The target is a gamma-glutamylcyclotransferase family protein from Chloroflexineae, possibly a single domain of it.

Target sequence: MRPFFVYGTLKRGQSNYARLLAGQTVSETPAWLPGAALYTAGPYPFLVRAVDLVPPGSTVFGELMEVAPAQYQPVLALLDELEDFMPGRAGNLYERVVITVQTATGPREAWVYVAGAGAEEAIRQGRLRFIAGGVW

Starting binder, a 94-residue helical minibinder: SELVRLLEEVLEESETPEELYDRYQIVFKRVMRRALLEDELVDELENNLQYEFFDELEAAMEAGEDEEEALEIAKAEIEELKEIVEEIEEEEAQ

Computed backbone of the complex, before any changes:
Amino acid sequence: MRPFFVYGTLKRGQSNYARLLAGQTVSETPAWLPGAALYTAGPYPFLVRAVDLVPPGSTVFGELMEVAPAQYQPVLALLDELEDFMPGRAGNLYERVVITVQTATGPREAWVYVAGAGAEEAIRQGRLRFIAGGVW
Amino acid sequence: SELVRLLEEVLEESETPEELYDRYQIVFKRVMRRALLEDELVDELENNLQYEFFDELEAAMEAGEDEEEALEIAKAEIEELKEIVEEIEEEEAQ
């Protein structure tokens, strides 16, 4: 099914990869999202695309995780739980959306957990720290 | 409440700083969601430096400090957050 673009704690070598993705993927490749930026409030980052929050030329770098078909639904459920995402709920910390990301072999549609509206507002209020360079 | 119960589970089930970090970071996302929707909780988090908690805990673990002491200090901070959440929820119920 659709791969996941991960840019934070789910990247290889990060705290949640071993627990949630290791052994569940058939492909893990570098990927990036131009026109995006990262902010953080501590142990994990938020990806934003709002023009007022993204410096010119800003790009977020991450990995495209293709999950084995038999594991796709369990992994999707675990990632939604990790990000405390509930479809249709107001006030989600993260929203799960489809974004076209870039890879060395061309663009790919991917699931991405982006900052929810509350997190974007907190960024506008100066409550979250900008991550220069787009790498967690 | 569910958030209070999750915080209690983190306190009760974590026996090492690594277990505390792993369990609490997940529950902290729910704390953050509540904080971003409620100004009072955000202010209390800033006053108690909860946003820097994970950096400080990780640094203590890497420096080879007394794990037992680091665990107890971190649990005391989580207990304080739990009390703040309880107070806010009591206020909302009134």

The site is largely loops. It includes the target's A41, P43 and Y44 near L93, an acidic pair at E83 and D84, polar N16, and a stretch running from G118 to R127. The binder meets it mostly through its second helix, with help from the third and fourth. Every structure and every effect on binding described here is computed, not measured.

Entry for Y21W, F28W and D55I; relative to the starting design, predicted binding deteriorates. The binder's W21 rests on target P43, which the tyrosine only grazed. W28 keeps the phenylalanine's contacts with target P43 and Y44 and adds A41, while position 55 stays off the interface. The added contact does not explain the decline, and the start remains the running best.

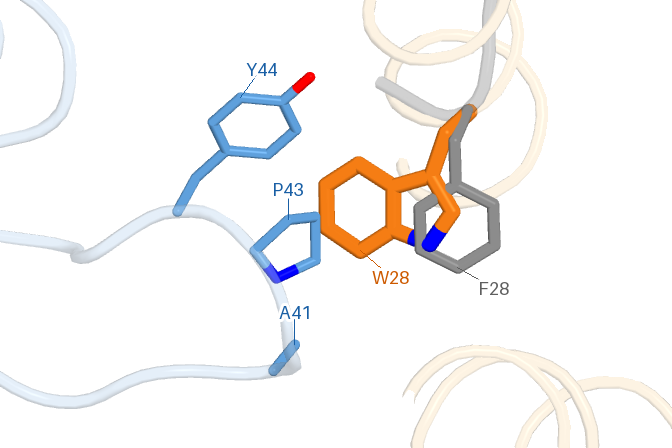
F28W beside target A41, P43 and Y44, with the old side chain gray, the new one orange and target residues blue. Throughout, dashed lines are the polar contacts of just the one model drawn; a bond that most other predictions lack is treated as absent in the text.

In the presence of T16D, V42W and E90A, predicted binding appears enhanced. In the binder's third helix, V42 reached only target R127, whereas W42 also covers A41 and L128. A broad indole ring suits both an arginine's flat face and a leucine. Binder D39 also gains a salt bridge to R127. Positions 16 and 90 make no steady contact, so W42 is the likeliest contributor, though it is not isolated here. All three swaps carry forward.

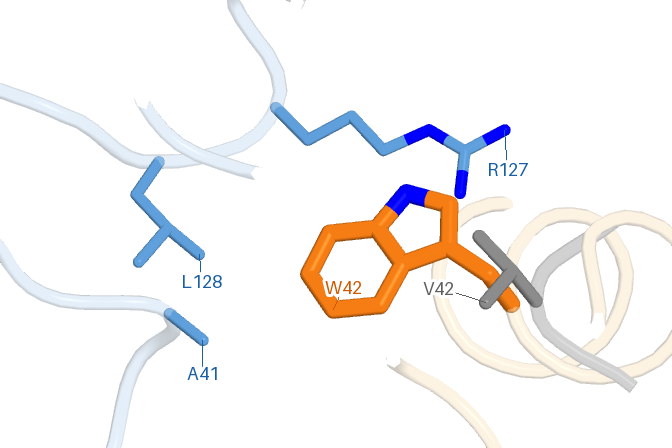
V42W with target A41, R127 and L128.

Binding is evaluated for Q25L, R33N and Y51H, which are predicted to hurt it badly. No reliable bound structure emerges, so only the old contacts can be read. Binder Q25 hydrogen-bonded to target N16, which a leucine side chain cannot do. R33 paired with target D84 and lay along G91, N92 and L93, a role for which asparagine lacks both charge and reach. Y51 leaned on target P43. Any of these losses could matter.

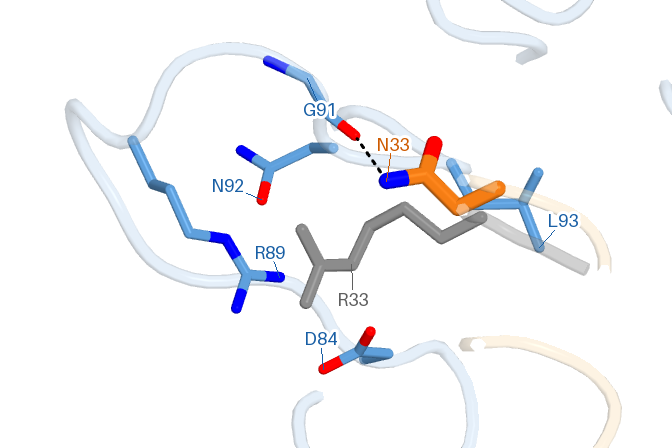
R33N with target D84, R89, G91, N92 and L93.

Entry for Y21R, E44L and Y51F; relative to the running best, computed binding improves. In the fourth helix, the binder's ring at 51 sheds its hydroxyl and trades target P43 for A41, a fitting nonpolar partner. R21 gives up the tyrosine's hydrogen bond to target S15 and only brushes that residue, and binder position 44 makes no steady contact either way. The contacts offer no clear reason for the gain. This design becomes the running best.

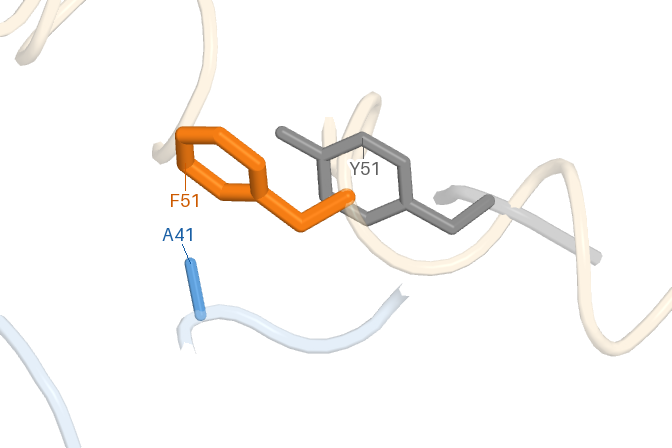
Y51F near target A41, with the old binder laid onto the new pose.

With D22E, K29R and A35L present, modelled binding appears greatly diminished. Binder E22 preserves the salt bridge to target R19. R29 retains the lysine's bonds to target E83 and the L82 backbone, and adds a backbone hydrogen bond with Y44. L35 loses the alanine's faint touch on target R127. Nearby, binder Q25 and I26 slip off target L82 and E81, so the longer side chains may be shifting the helix, but the contacts hardly account for so large a drop.

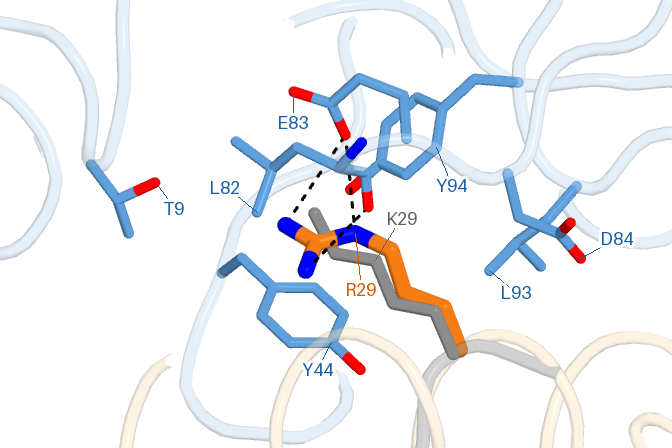
K29R among target Y44, L82, E83, D84 and L93.

Binding is evaluated for E58H alone, which is predicted to hurt it. The binder's E58, in the fourth helix, just skimmed target S15, and the histidine finds no steady partner. Binder F51 also loses target A41. A small repositioning of this helix is one possible cause; even a swap at the rim can carry a cost.

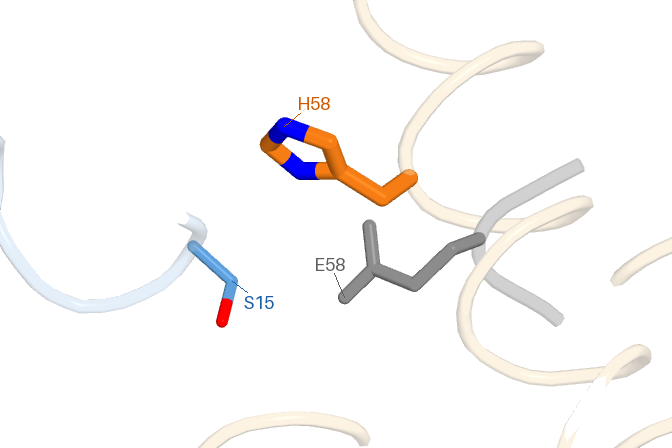
E58H near target S15.

Entry for R21M, D22T and F28D; against the running best, predicted binding weakens. Binder M21 makes no steady contact. T22 still lies against target R19 but has no charge to pair with it. D28 replaces the ring's contact on target P43 with a hydrogen bond to Y44. A lost salt bridge and a carboxylate beside a nonpolar patch are both plausible costs.

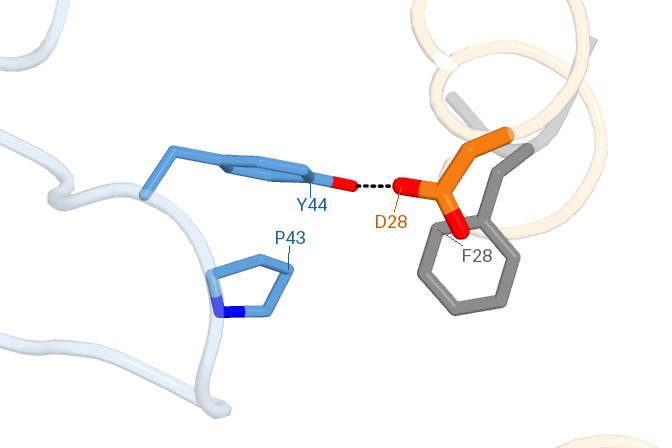
F28D beside target P43 and Y44.

In the presence of Q25W, R30N and E58Q, computed binding falls sharply. Binder W25 abandons the glutamine's hydrogen bond to target N16 and its contact with L82, and only grazes P43. N30 loses the arginine's salt bridge to target D84, while Q58 skims S15 as before. The second helix thus gives up polar anchors at both 25 and 30, which probably underlies the decline.

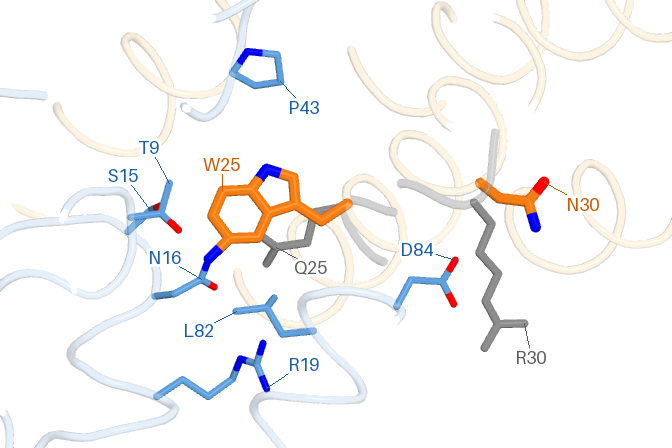
Q25W and R30N with target S15, N16, R19, P43, L82 and D84.

Binding is evaluated for W42E alone, which is predicted to hurt it severely. Binder E42 forms a salt bridge with target R127, but the tryptophan's packing on R127 and L128 is gone. Binder R33 also lets go of target D84, N92 and L93. This single swap shows that position 42 matters, and suggests that an exposed charge pair is a poor substitute for a large ring covering the arginine and its neighbor.

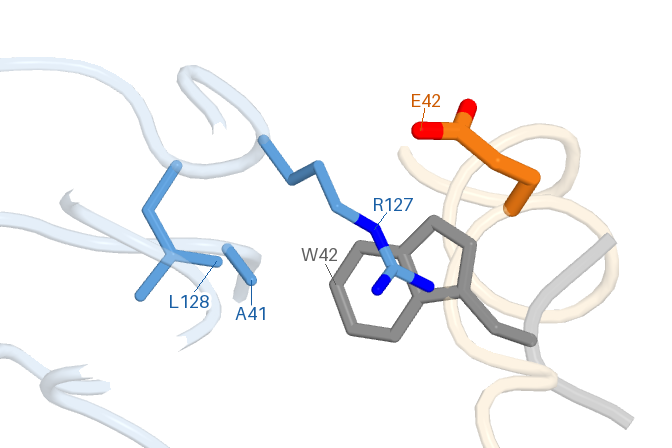
W42E with target A41, R127 and L128.

Entry for D22K, I26T and K29R; relative to the running best, modelled binding deteriorates steeply. The complex cannot be placed with confidence. Binder K22 would bring a positive charge to target R19, where the aspartate made a salt bridge, and T26 shrinks the side chain that rested on target E81. R29 again replaces the lysine lying between target Y44, E83 and L93. Charge repulsion is a reasonable suspect, though K29R now features in two large declines.

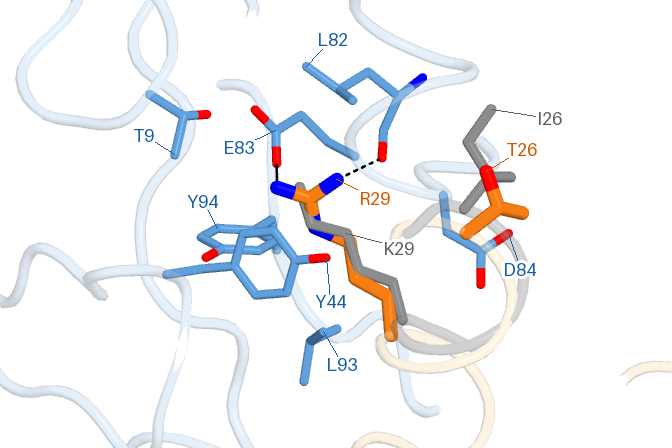
K29R and I26T with target Y44, L82, E83, D84 and L93.

With R33P, A35S and F54K in place, predicted binding appears much reduced. Binder P33 keeps only target L93, losing the D84 salt bridge and the contacts with G91 and N92; proline also tends to break a helix. S35 no longer reaches target R127, and K54 moves from target P43 to S15. Binder W42 comes off target R127 and L128 as well, so the disturbance seems to spread beyond the swapped positions.

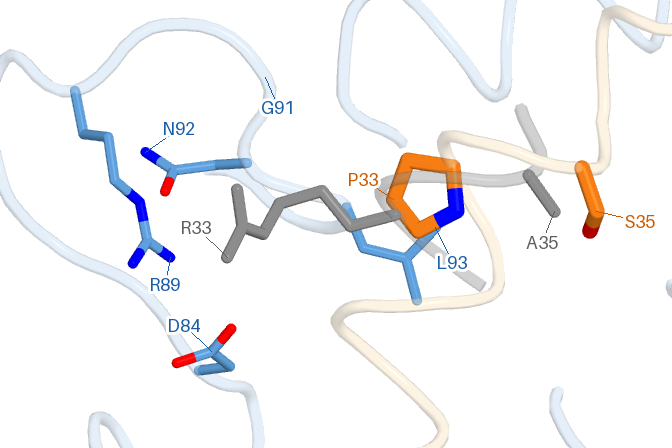
R33P and A35S with target D84, R89, G91, N92 and L93.

Binding is evaluated for M32F alone, which is predicted to help it. In the running best, the binder's M32, on the second helix, touched only target L93. F32 keeps that contact and reaches A41, Y44 and F46. The rigid ring appears to fill a hydrophobic, partly aromatic hollow that the methionine left largely open. The gain belongs to this swap, and it carries forward.

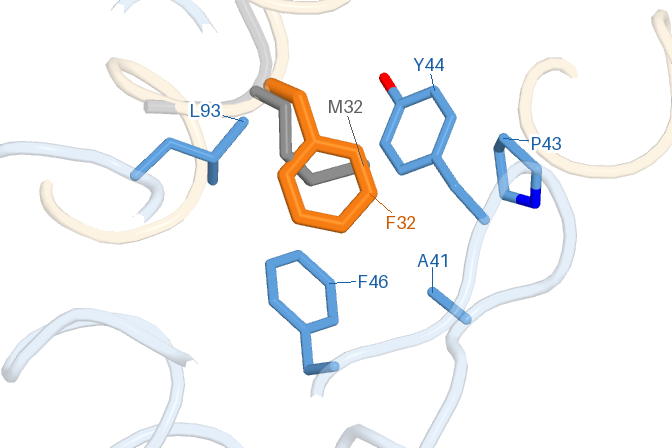
M32F among target A41, P43, Y44, F46 and L93.

Entry for D22Q, F28L and A35D; compared with the new running best, computed binding is far weaker. Binder Q22 turns the salt bridge with target R19 into a hydrogen bond and touches L20. L28 settles on target P43, and D35 gains a salt bridge to R127. Meanwhile binder F32 loses target A41, and R33 loses D84 and N92. The new charge pair apparently cannot offset the losses along the helix.

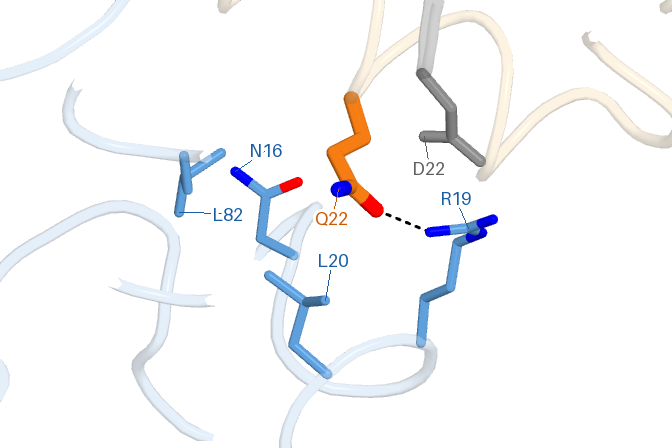
D22Q with target N16, R19, L20 and L82.

In the presence of Q25E, F32K and L36K, predicted binding appears drastically diminished. No trustworthy bound arrangement is found. Binder F32 had filled the hydrophobic hollow, and L36 had lain on target G118 and A119. Lysines there would put charge against nonpolar surfaces, a likely penalty. E25 also adds charge where the glutamine met target N16 and L82.

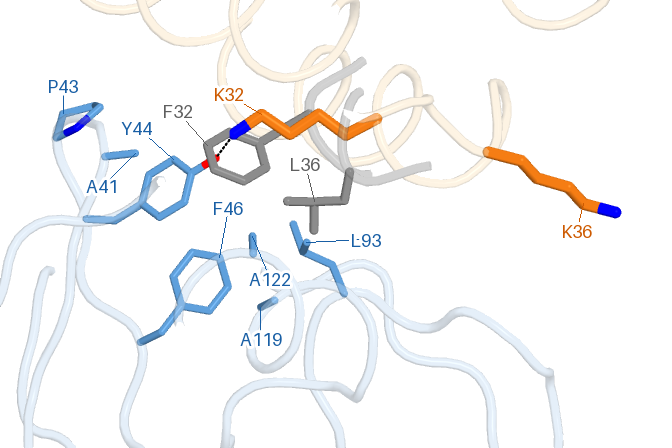
F32K and L36K with target A41, Y44, F46, L93, A119 and A122.

Binding is evaluated for D22T, Q25E and N48D, which are predicted to hurt it greatly. Binder T22 leaves target R19 and hydrogen-bonds to N16. E25 keeps the glutamine's contacts with target N16 and L82 and adds Y44, while position 48 stays clear of the target. Binder W42 loses target L128. The missing salt bridge may count, as may a partly buried carboxylate at 25, but the swaps cannot be separated.

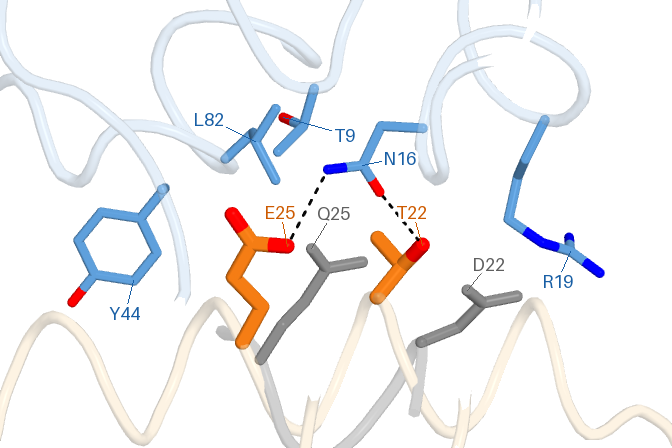
Q25E and D22T with target N16, R19, Y44 and L82.

Entry for A35S, L36I and F54M; relative to the running best, modelled binding deteriorates markedly. Binder S35 skims target R127 as the alanine did. I36 holds target G118 and A119, and adds A122 and a backbone hydrogen bond with R127. However, M54 loses the ring's contact with target P43, and binder W42 slips from target L128. These losses may outweigh the gains, and serine and isoleucine also favor a helix less than the residues they replace.

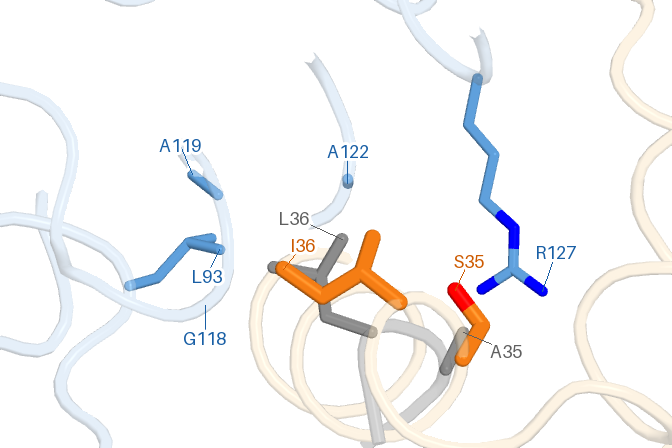
L36I and A35S with target L93, G118, A119, A122 and R127.

The overall best is the design that added M32F, which also carries T16D, Y21R, V42W, E44L, Y51F and E90A. Its interface is modelled with confidence, and its predicted binding is far better than that of the start.

Final sequence: SELVRLLEEVLEESEDPEELRDRYQIVFKRVFRRALLEDELWDLLENNLQFEFFDELEAAMEAGEDEEEALEIAKAEIEELKEIVEEIEAEEAQ

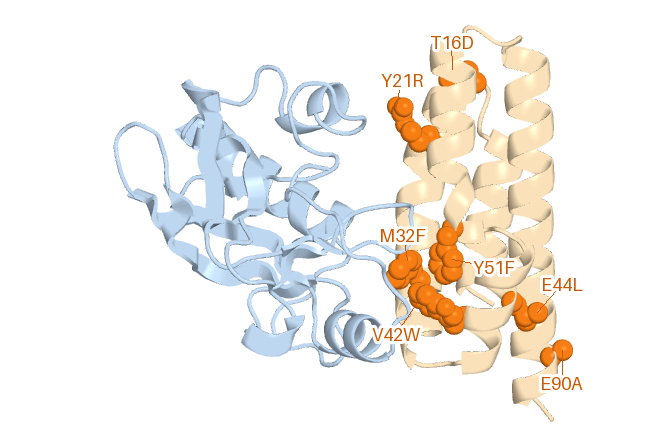
The final complex, with the target pale blue, the binder pale orange and side chains that differ from the start as orange spheres.

For this target, the predictions favor aromatic rings on the nonpolar patches, supported by well-placed polar side chains. The firmest evidence, from single swaps, is for phenylalanine at binder position 32, against target A41, Y44, F46 and L93, and tryptophan at 42, over target R127 and L128. The best design also sets F51 and F54 on the target's A41 and P43 patch, and L36 on G118 and A119.

The favored polar set is an aspartate at binder 22 for target R19, a neutral glutamine at 25 for N16, a lysine at 29 for E83 and the L82 backbone, an arginine at 33 for D84, and an aspartate at 39 for R127. Every design that altered 22, 25, 29 or 33 fares worse, although always with other swaps present. The same holds for F28 and A35.

The predictions argue against charge at binder 32, 36 or 42, a positive residue facing target R19, proline within the second helix, and histidine at 58. They also caution against assuming that conservative swaps are harmless, or that a new salt bridge is worth the packing it displaces.